Sequence edits in a nanobody designed against a VbhA domain-containing antitoxin

The target was an antitoxin VbhA domain-containing protein from Cyanophyceae.

Target sequence: MKVEHPNELPITEAEAKELEHLKKTIERAIEDGVITRAEFETIKGSIFRQGIISASQLNREISLYRQLVADKLGTGEIFAEPPQ

Starting nanobody (VHH), numbered sequentially like the target: EVQLVESGGGVVQPGGSLRLSCAASGFTIRRSDLYWYRQAAGIERELIASIFRTGDPYYVKSVKGRFTISRDNSENTMYLQMNSLRAEDTGLYYCAKSQGDEDQWHGDFFVDDYYWGQGTLVTVSS

Modelled complex:
């Protein structure tokens, strides 16, 4: 699978692998129609890793999260686990 | 009733330092993830630093090593210590809080859903 920069040079191989890994992680988390807090914290930690990510890659990863999780929470396609 | 008020901006020479404050009311900062954004003229706001409710900080590459985010839970205030300032750091600095607290954790990094302060201006020029 290939993911490209929307407004820059083609995504590097390393960046594409990171983005695909994030996509798989998110897809697994929402597979049953529910995202848990633990799964969310894992996804967040993957996105916000140690300040080694550029603003461009951060924006790509946040956009992927929005597409796969946040928009679907908004439409009711998936649900968040209630607070514990 | 959620309010964020930034302060501490000003004019400083390259290489200088400033400490920004974000005084919060209407919520407890310990229970929320908080963010610093900056906006240069003609550019969209960009995330530069976060402090998560765990206390763990995050920095984008361009500010890591120069900026330090912190919070004082007893004063309900977040800070951004900015050292080694450069001309490209010039801009309007905003603090932000997501819509959710501990109970609504899943929306933490949507820009459009944040509570925002009014911003504090940082000008780095000789």
């Amino acid at each position: 699978m290939k993911v490209e920069h929307p407004n820059e040079l083609p995504i590097t191989e390393a960046e594409a692998k990171e983005l695909e890994h994030l996509k798989k992680t998110i897809e697994r988390a929402i597979e049953d129609g529910v995202i848990t807090r633990a799964e969310f914290e894992t996804i967040k930690g993957s996105i916000f890793r140690q300040g080694i990510i550029s603003a461009s890659q951060l924006n790509r990863e946040i956009s992927l999260y929005r597409q796969l999780v946040a928009d679907k929470l908004g439409t009711g396609e998936i649900f968040a686990e209630p607070p514990q | 009733e959620v309010q964020l008020v930034e302060s501490g901006g000003g004019v400083v020479q390259p290489g200088g330092s400033l400490r920004l404050s974000c005084a919060a009311s209407g919520f407890t900062i310990r229970r929320s993830d908080l963010y610093w954004y900056r906006q240069a003229a003609g550019i969209e706001r960009e995330l530069i630093a976060s402090i998560f409710r765990t206390g763990d900080p995050y920095y984008v590459k361009s500010v890591k090593g120069r900026f330090t985010i912190s919070r004082d839970n007893s004063e309900n205030t977040m800070y951004l210590q900015m050292n080694s300032l450069r001309a490209e750091d010039t801009g309007l600095y905003y603090c932000a809080k997501s819509q959710g607290d501990e109970d609504q954790w899943h929306g933490d990094f949507f820009v459009d859903d944040y509570y925002w302060g009014q911003g504090t201006l940082v000008t780095v020029s000789s």

Every structure and every effect on binding described here was predicted by computation, not measured.

In trial 1, the sequence containing Asp33→Arg + Asp108→His was predicted to bind the target more loosely than the starting design, which remained the current lead. The edits reversed a negative charge in CDR1 and removed another in CDR3. Neither binder could be placed reliably on the target, so contacts could not explain the decline.

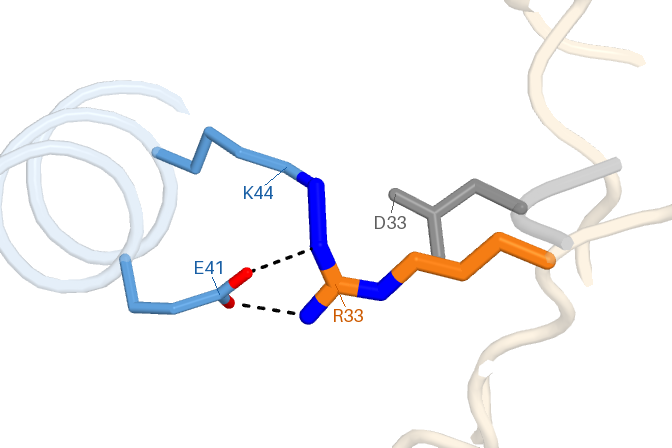
Asp33→Arg is shown with the old side chain in gray, the new one in orange and target Glu41 and Lys44 in blue. In every panel, a dashed line is a polar contact in that particular model; the text goes by what most predictions agree on, which may be fewer bonds.

In trial 2, the binder bearing Thr54→Ser + Phe109→Val performed much like the current lead in the predictions and was not kept. The edits took a methyl group from CDR2 and exchanged an aromatic ring in CDR3 for a small branched side chain. The binding mode remained uncertain.

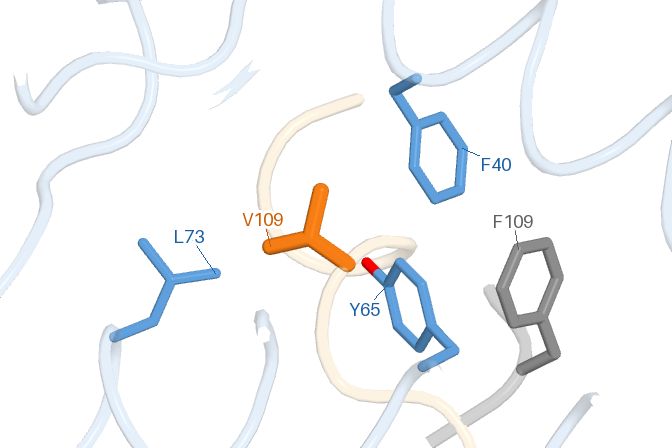
Phe109→Val is shown with target Phe40, Tyr65 and Leu73, the old binder superimposed on the new pose.

For Asp108→Leu + Phe110→Trp in trial 3, the model expected binding to hold roughly level. This variant, with a less polar CDR3, could be positioned on the target: Trp110 rested against target Ala70, while Leu108 found no consistent partner. That small hydrophobic contact brought no evident advantage, and the starting design was retained.

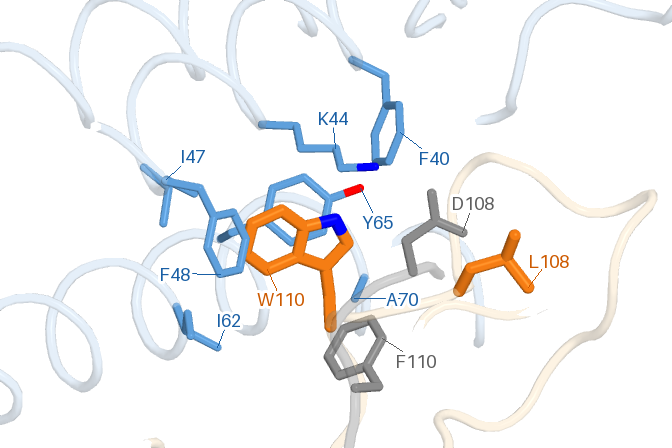
Asp108→Leu + Phe110→Trp is shown with target residues including Phe40, Phe48, Tyr65 and Ala70.

In trial 4, the sequence containing Trp105→Leu + Phe109→Ile was predicted to bind more loosely and was discarded. Both edits replaced CDR3 aromatic rings with smaller aliphatic groups. The loop may have lost useful packing surface, but neither complex was defined well enough to show this.

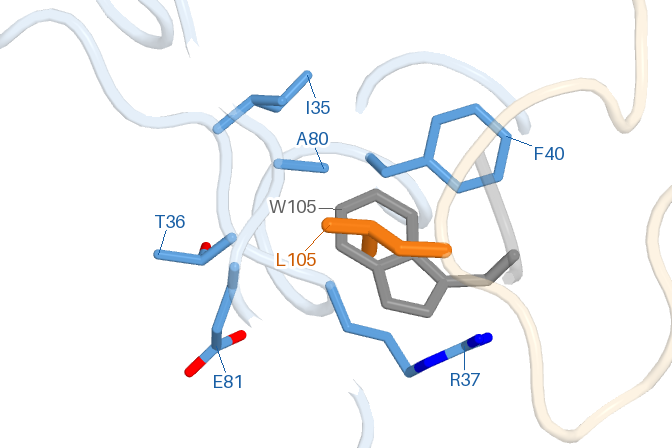
Trp105→Leu is shown with target Ile35, Thr36, Arg37, Phe40, Ala80 and Glu81.

In trial 5, the binder bearing Phe52→Ile + Asp108→Gln was computed to underperform the current lead and was set aside. CDR2 lost an aromatic ring and CDR3 a negative charge. With the binder's placement unresolved before and after, the cause was unclear.

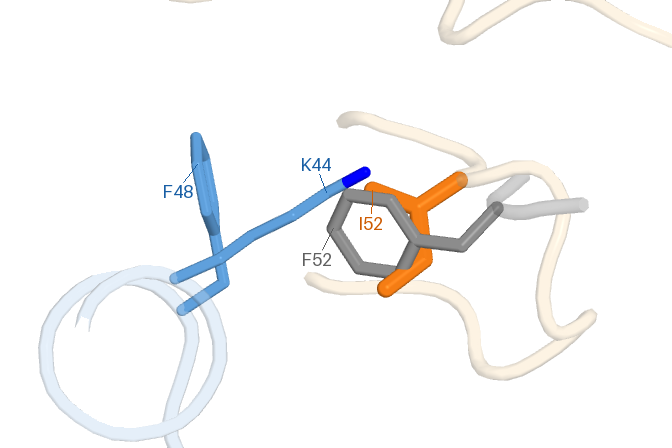
Phe52→Ile is shown with target Lys44 and Phe48.

For Tyr58→Phe + Phe109→Thr in trial 6, the model expected binding to rise sharply, and the variant became the current lead. The complex was now well defined. Phe58 in CDR2 packed against target loop residues Phe48, Arg49, Gln50 and Ile53 and against Leu58 in the following helix, whereas Thr109 in CDR3 only grazed target Phe40. Removing the tyrosine hydroxyl, which is costly to bury without a hydrogen-bond partner, may have let the ring settle into this largely nonpolar patch. The smaller residue at 109 may also have given CDR3 room to fit. The trial did not separate these contributions.

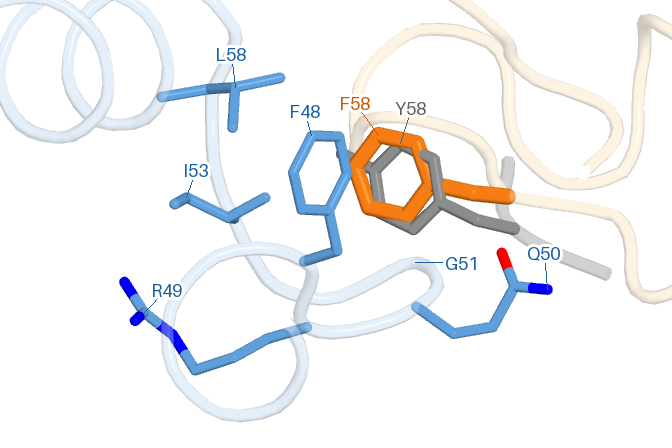
Tyr58→Phe is shown with target Phe48, Arg49, Gln50, Gly51, Ile53 and Leu58.

In trial 7, the sequence containing Trp105→Gln + Val111→Gln was predicted to bind far more loosely and was rejected. In the current lead's CDR3, Trp105 spanned target Thr36, Arg37, Phe40, Ala80 and Glu81. Val111 lay against target Ile62, Tyr65 and Arg66, with a hydrogen bond from its backbone to Arg66. The variant had no dependable binding mode, plausibly because flexible, polar glutamines could replace neither the broad indole nor the compact hydrophobic valine.

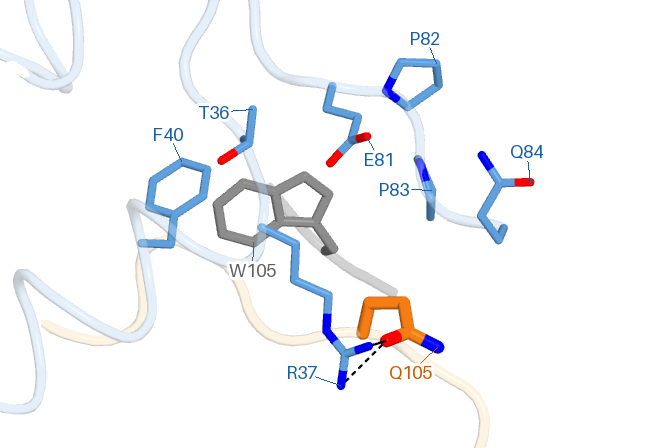
Trp105→Gln is shown with target residues including Thr36, Arg37, Phe40 and Glu81.

In trial 8, the binder bearing Phe58→Tyr + Trp105→Ile underperformed the current lead by a wide predicted margin and was dropped. One edit returned a hydroxyl to the ring beside target Phe48, Ile53 and Leu58. The other shortened the side chain that had reached from target Phe40 to Ala80 and Glu81. The binder could no longer be placed with confidence, and either change might have been responsible.

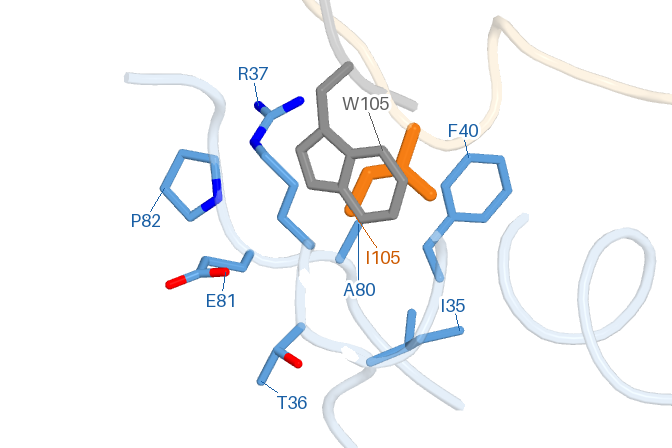
Trp105→Ile is shown with target residues including Arg37, Phe40, Ala80 and Glu81.

For Asp33→Tyr + Trp105→Lys in trial 9, the model expected binding to fall steeply, and the current lead stood. Asp33 had formed a salt bridge with target Lys44, which neutral tyrosine could not reproduce. Lysine at 105 put a narrow, positively charged chain where the indole had met target Arg37 and Phe40. Lost packing and charge repulsion were both plausible causes, although the variant's own pose was too uncertain to interpret.

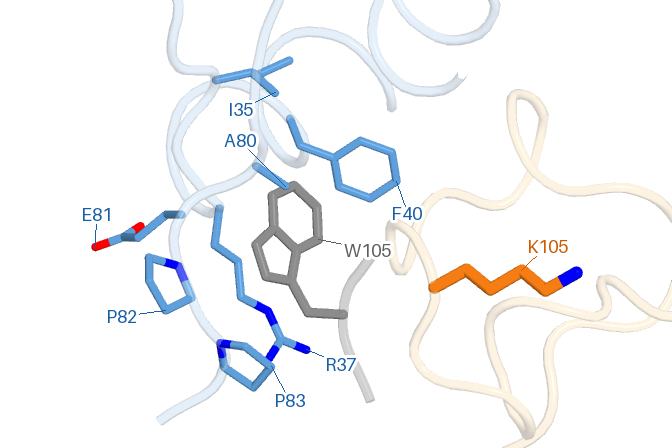
Trp105→Lys is shown with target residues including Arg37, Phe40 and Glu81, the variant superimposed on the earlier design's pose.

In trial 10, the sequence containing Phe52→Trp + Phe110→Trp was predicted to bind more tightly and became the current lead. Trp52 in CDR2 kept the contacts of phenylalanine with target Lys44 and Phe48. Trp110 in CDR3 kept those with target Phe40, Lys44, Phe48, Ile62 and Tyr65, but not Ile47. The larger rings may have covered the target's aromatics and the aliphatic stem of its Lys44 more fully, though neither edit was tested alone.

Elsewhere, binder Lys61, His106 and Val111 gained packing against target Ile52, Ala80 and Ala70, respectively. The binder lost the Asp33 salt bridge, the contact of Phe58 with target Arg49 and a hydrogen bond from the Gly107 backbone to target Tyr65. The salt bridge therefore appeared dispensable in this setting.

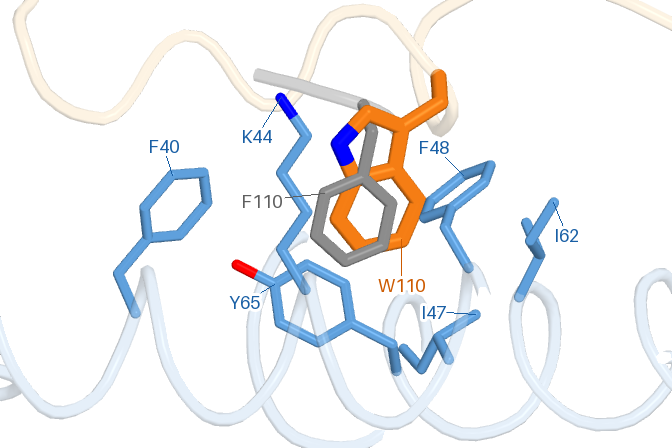
Phe110→Trp is shown with target Phe40, Lys44, Ile47, Phe48, Ile62 and Tyr65.

In trial 11, the binder bearing Trp105→Ile + Trp110→Phe was modelled as underperforming the current lead and was not retained. Ile105 touched only target Arg37 and Pro83, giving up the indole's packing with Thr36, Phe40, Ala80 and Glu81 and its hydrogen bond to the Glu81 backbone. Phe110 kept the partners of Trp110 and regained target Ile47, so position 105 seemed the likelier source of the decline. A close approach of like charges, between binder Glu44 and target Glu8, also disappeared without offsetting the loss.

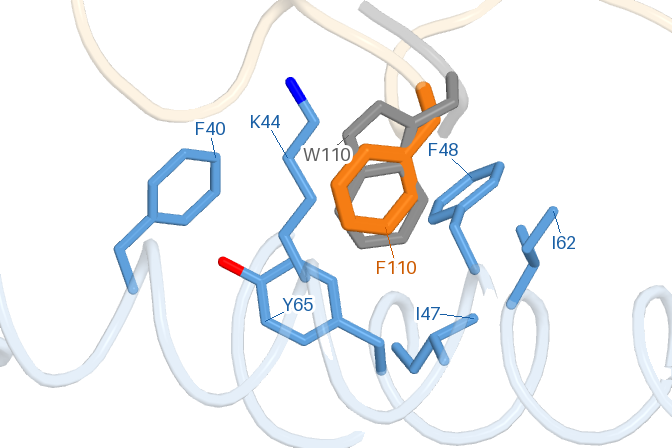
Trp110→Phe is shown with target Phe40, Lys44, Ile47, Phe48, Ile62 and Tyr65.

For Phe58→Leu + Val111→Thr in trial 12, the model expected binding to fall greatly, and the edits were discarded. Phe58 had fitted among target Phe48, Gln50, Ile53 and Leu58, and Val111 against target Tyr65 and Ala70, but the variant had no settled position. Leucine is hydrophobic yet lacks a flat ring, while threonine resembles valine in shape but carries a hydroxyl. The result suggested a need for ring shape at 58, nonpolar character at 111, or both.

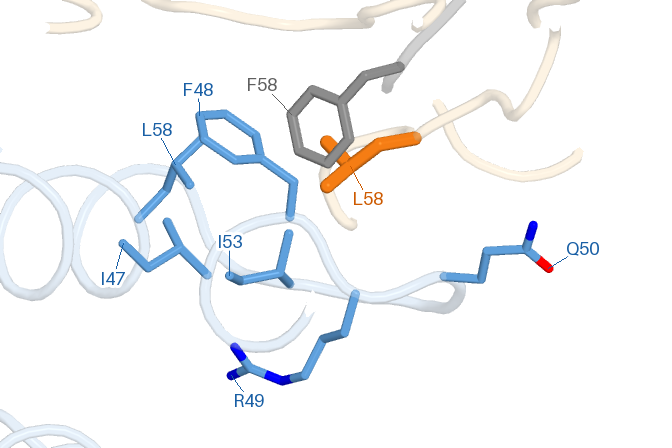
Phe58→Leu is shown with target residues including Phe48, Gln50, Ile53 and Leu58.

In trial 13, the sequence containing Pro57→Thr + Tyr59→Thr was predicted to bind more loosely and was not kept. These CDR2 residues flanked Phe58. The Pro57 backbone had hydrogen-bonded to target Gln50, which Thr57 scarcely reached. Thr59 preserved the backbone hydrogen bonds to target Gln50 and Gly51 and added a side-chain bond to Gln50, while Phe58 regained target Arg49. These gains may have been outweighed by the lost bond at 57, or by giving up proline's rigidity or tyrosine's bulk.

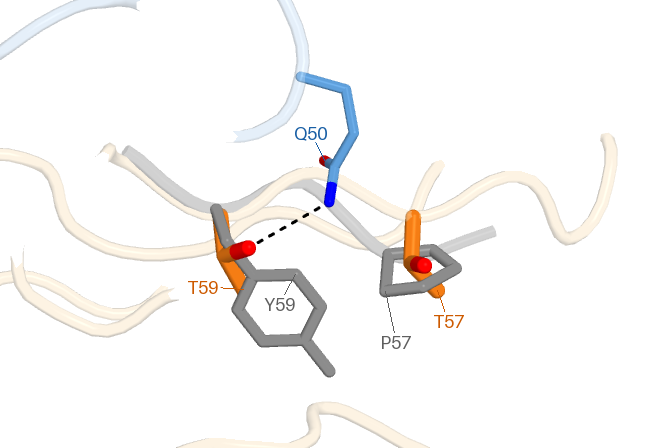
Pro57→Thr + Tyr59→Thr is shown with target Gln50.

In trial 14, the binder bearing Gly107→Pro + Asp108→Ala was predicted to underperform the current lead, which was retained. Neither original CDR3 residue had a persistent target contact. Pro107 packed against target Ile35, Phe40, Leu73 and Ala80 and made a backbone hydrogen bond to Tyr65. Ala108 met target Ala70, and the Asp33 salt bridge returned. However, Trp105 lost its hydrogen bond to the target Glu81 backbone, and His106 left target Ala80. Replacing flexible glycine with proline may have strained the loop, or removing the aspartate may have carried its own cost.

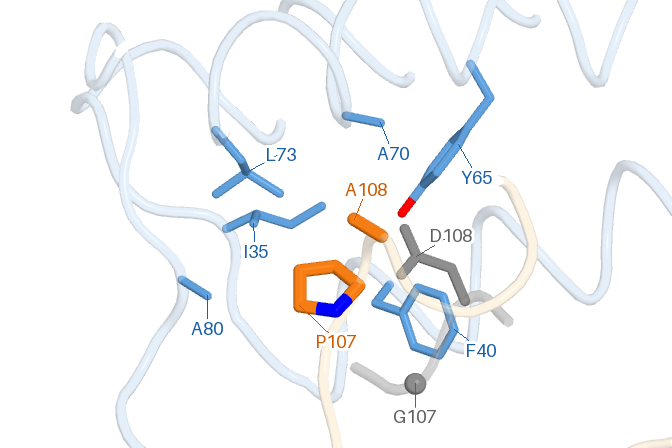
Gly107→Pro + Asp108→Ala is shown with target Ile35, Phe40, Tyr65, Ala70, Leu73 and Ala80, the old binder superimposed on the new pose.

For Thr109→Val + Trp110→Phe in trial 15, the model expected binding to hold about steady, leaving the current lead in place. Unlike Thr109, which had no lasting partner, Val109 packed against target Phe48. Phe110 again added target Ile47, and both edited residues formed backbone hydrogen bonds to target Arg66. His106 gained target Leu73, but Val111 lost target Tyr65 and Ala70, so gains and losses may have cancelled. The tolerance of Phe110 here supported the inference that Ile105 had been the main liability in trial 11.

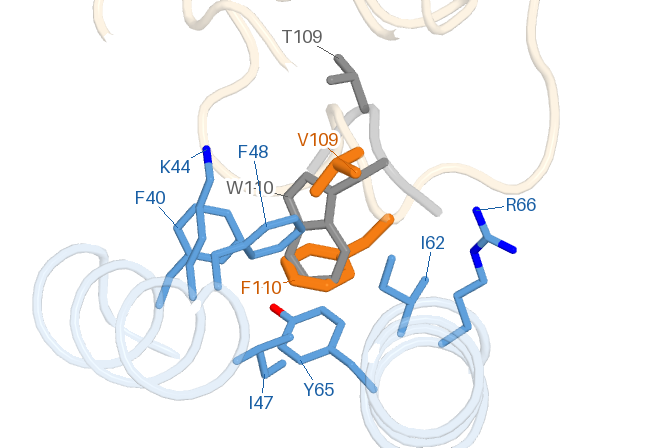
Thr109→Val + Trp110→Phe is shown with target residues including Phe40, Ile47, Phe48, Tyr65 and Arg66.

In trial 16, the sequence containing Trp110→Leu + Val111→Trp was predicted to bind more loosely and was rejected. Leu110 retained only target Ile62, losing Phe40, Lys44, Phe48 and Tyr65. Trp111 merely brushed target Arg66, without valine's backbone hydrogen bond or its packing against Tyr65 and Ala70. Leucine was probably too small to span the first site, and tryptophan too bulky for the second.

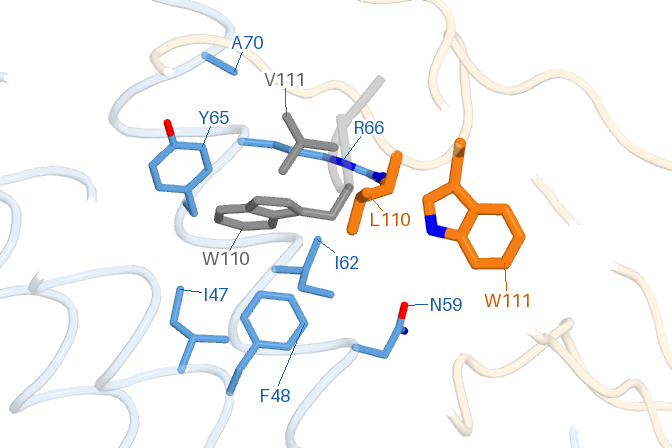
Trp110→Leu + Val111→Trp is shown with target residues including Phe48, Ile62, Tyr65, Arg66 and Ala70.

The best design overall came from trial 10 and carried Phe52→Trp + Tyr58→Phe + Phe109→Thr + Phe110→Trp. It had a confidently modelled interface and was predicted to bind far better than the starting nanobody.

Final sequence: EVQLVESGGGVVQPGGSLRLSCAASGFTIRRSDLYWYRQAAGIERELIASIWRTGDPFYVKSVKGRFTISRDNSENTMYLQMNSLRAEDTGLYYCAKSQGDEDQWHGDTWVDDYYWGQGTLVTVSS

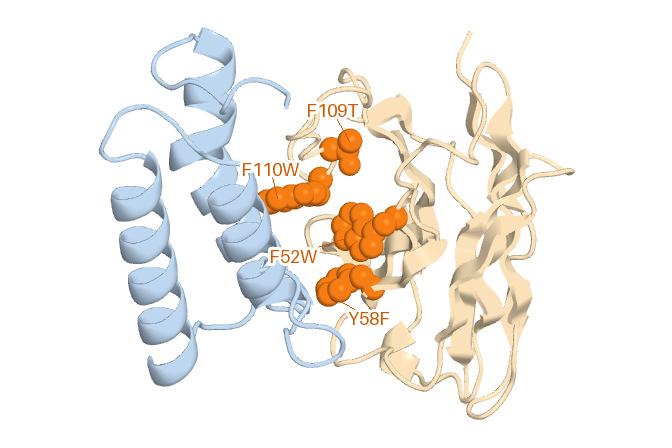
The final complex is shown with the target in pale blue, the binder in pale orange and the side chains that differ from the start as orange spheres.

Overall, the predictions favored aromatic binder side chains covering the target surface around Phe40 and Phe48. In CDR2, this meant tryptophan at 52 against target Lys44 and Phe48, and phenylalanine at 58 beside target Ile53 and Leu58, flanked by Pro57 and Tyr59, whose backbones bonded to the target loop. In CDR3, it meant tryptophan at 105, both packing and donating a hydrogen bond to the target Glu81 backbone, and tryptophan or phenylalanine at 110, between a small threonine or valine at 109 and a compact, nonpolar valine at 111. Framework residues, including Leu47, Val60 and Lys61, extended the interface but were not varied.

Because edits came in pairs, these single-position preferences remained inferences. The predictions disfavored variants with aliphatic or polar replacements for Trp105, tyrosine or leucine at 58, leucine at 110, or a polar or bulky residue at 111. They also favored preserving the loop residues around the aromatic anchors over adding contacts through threonines at 57 and 59 or proline and alanine at 107 and 108.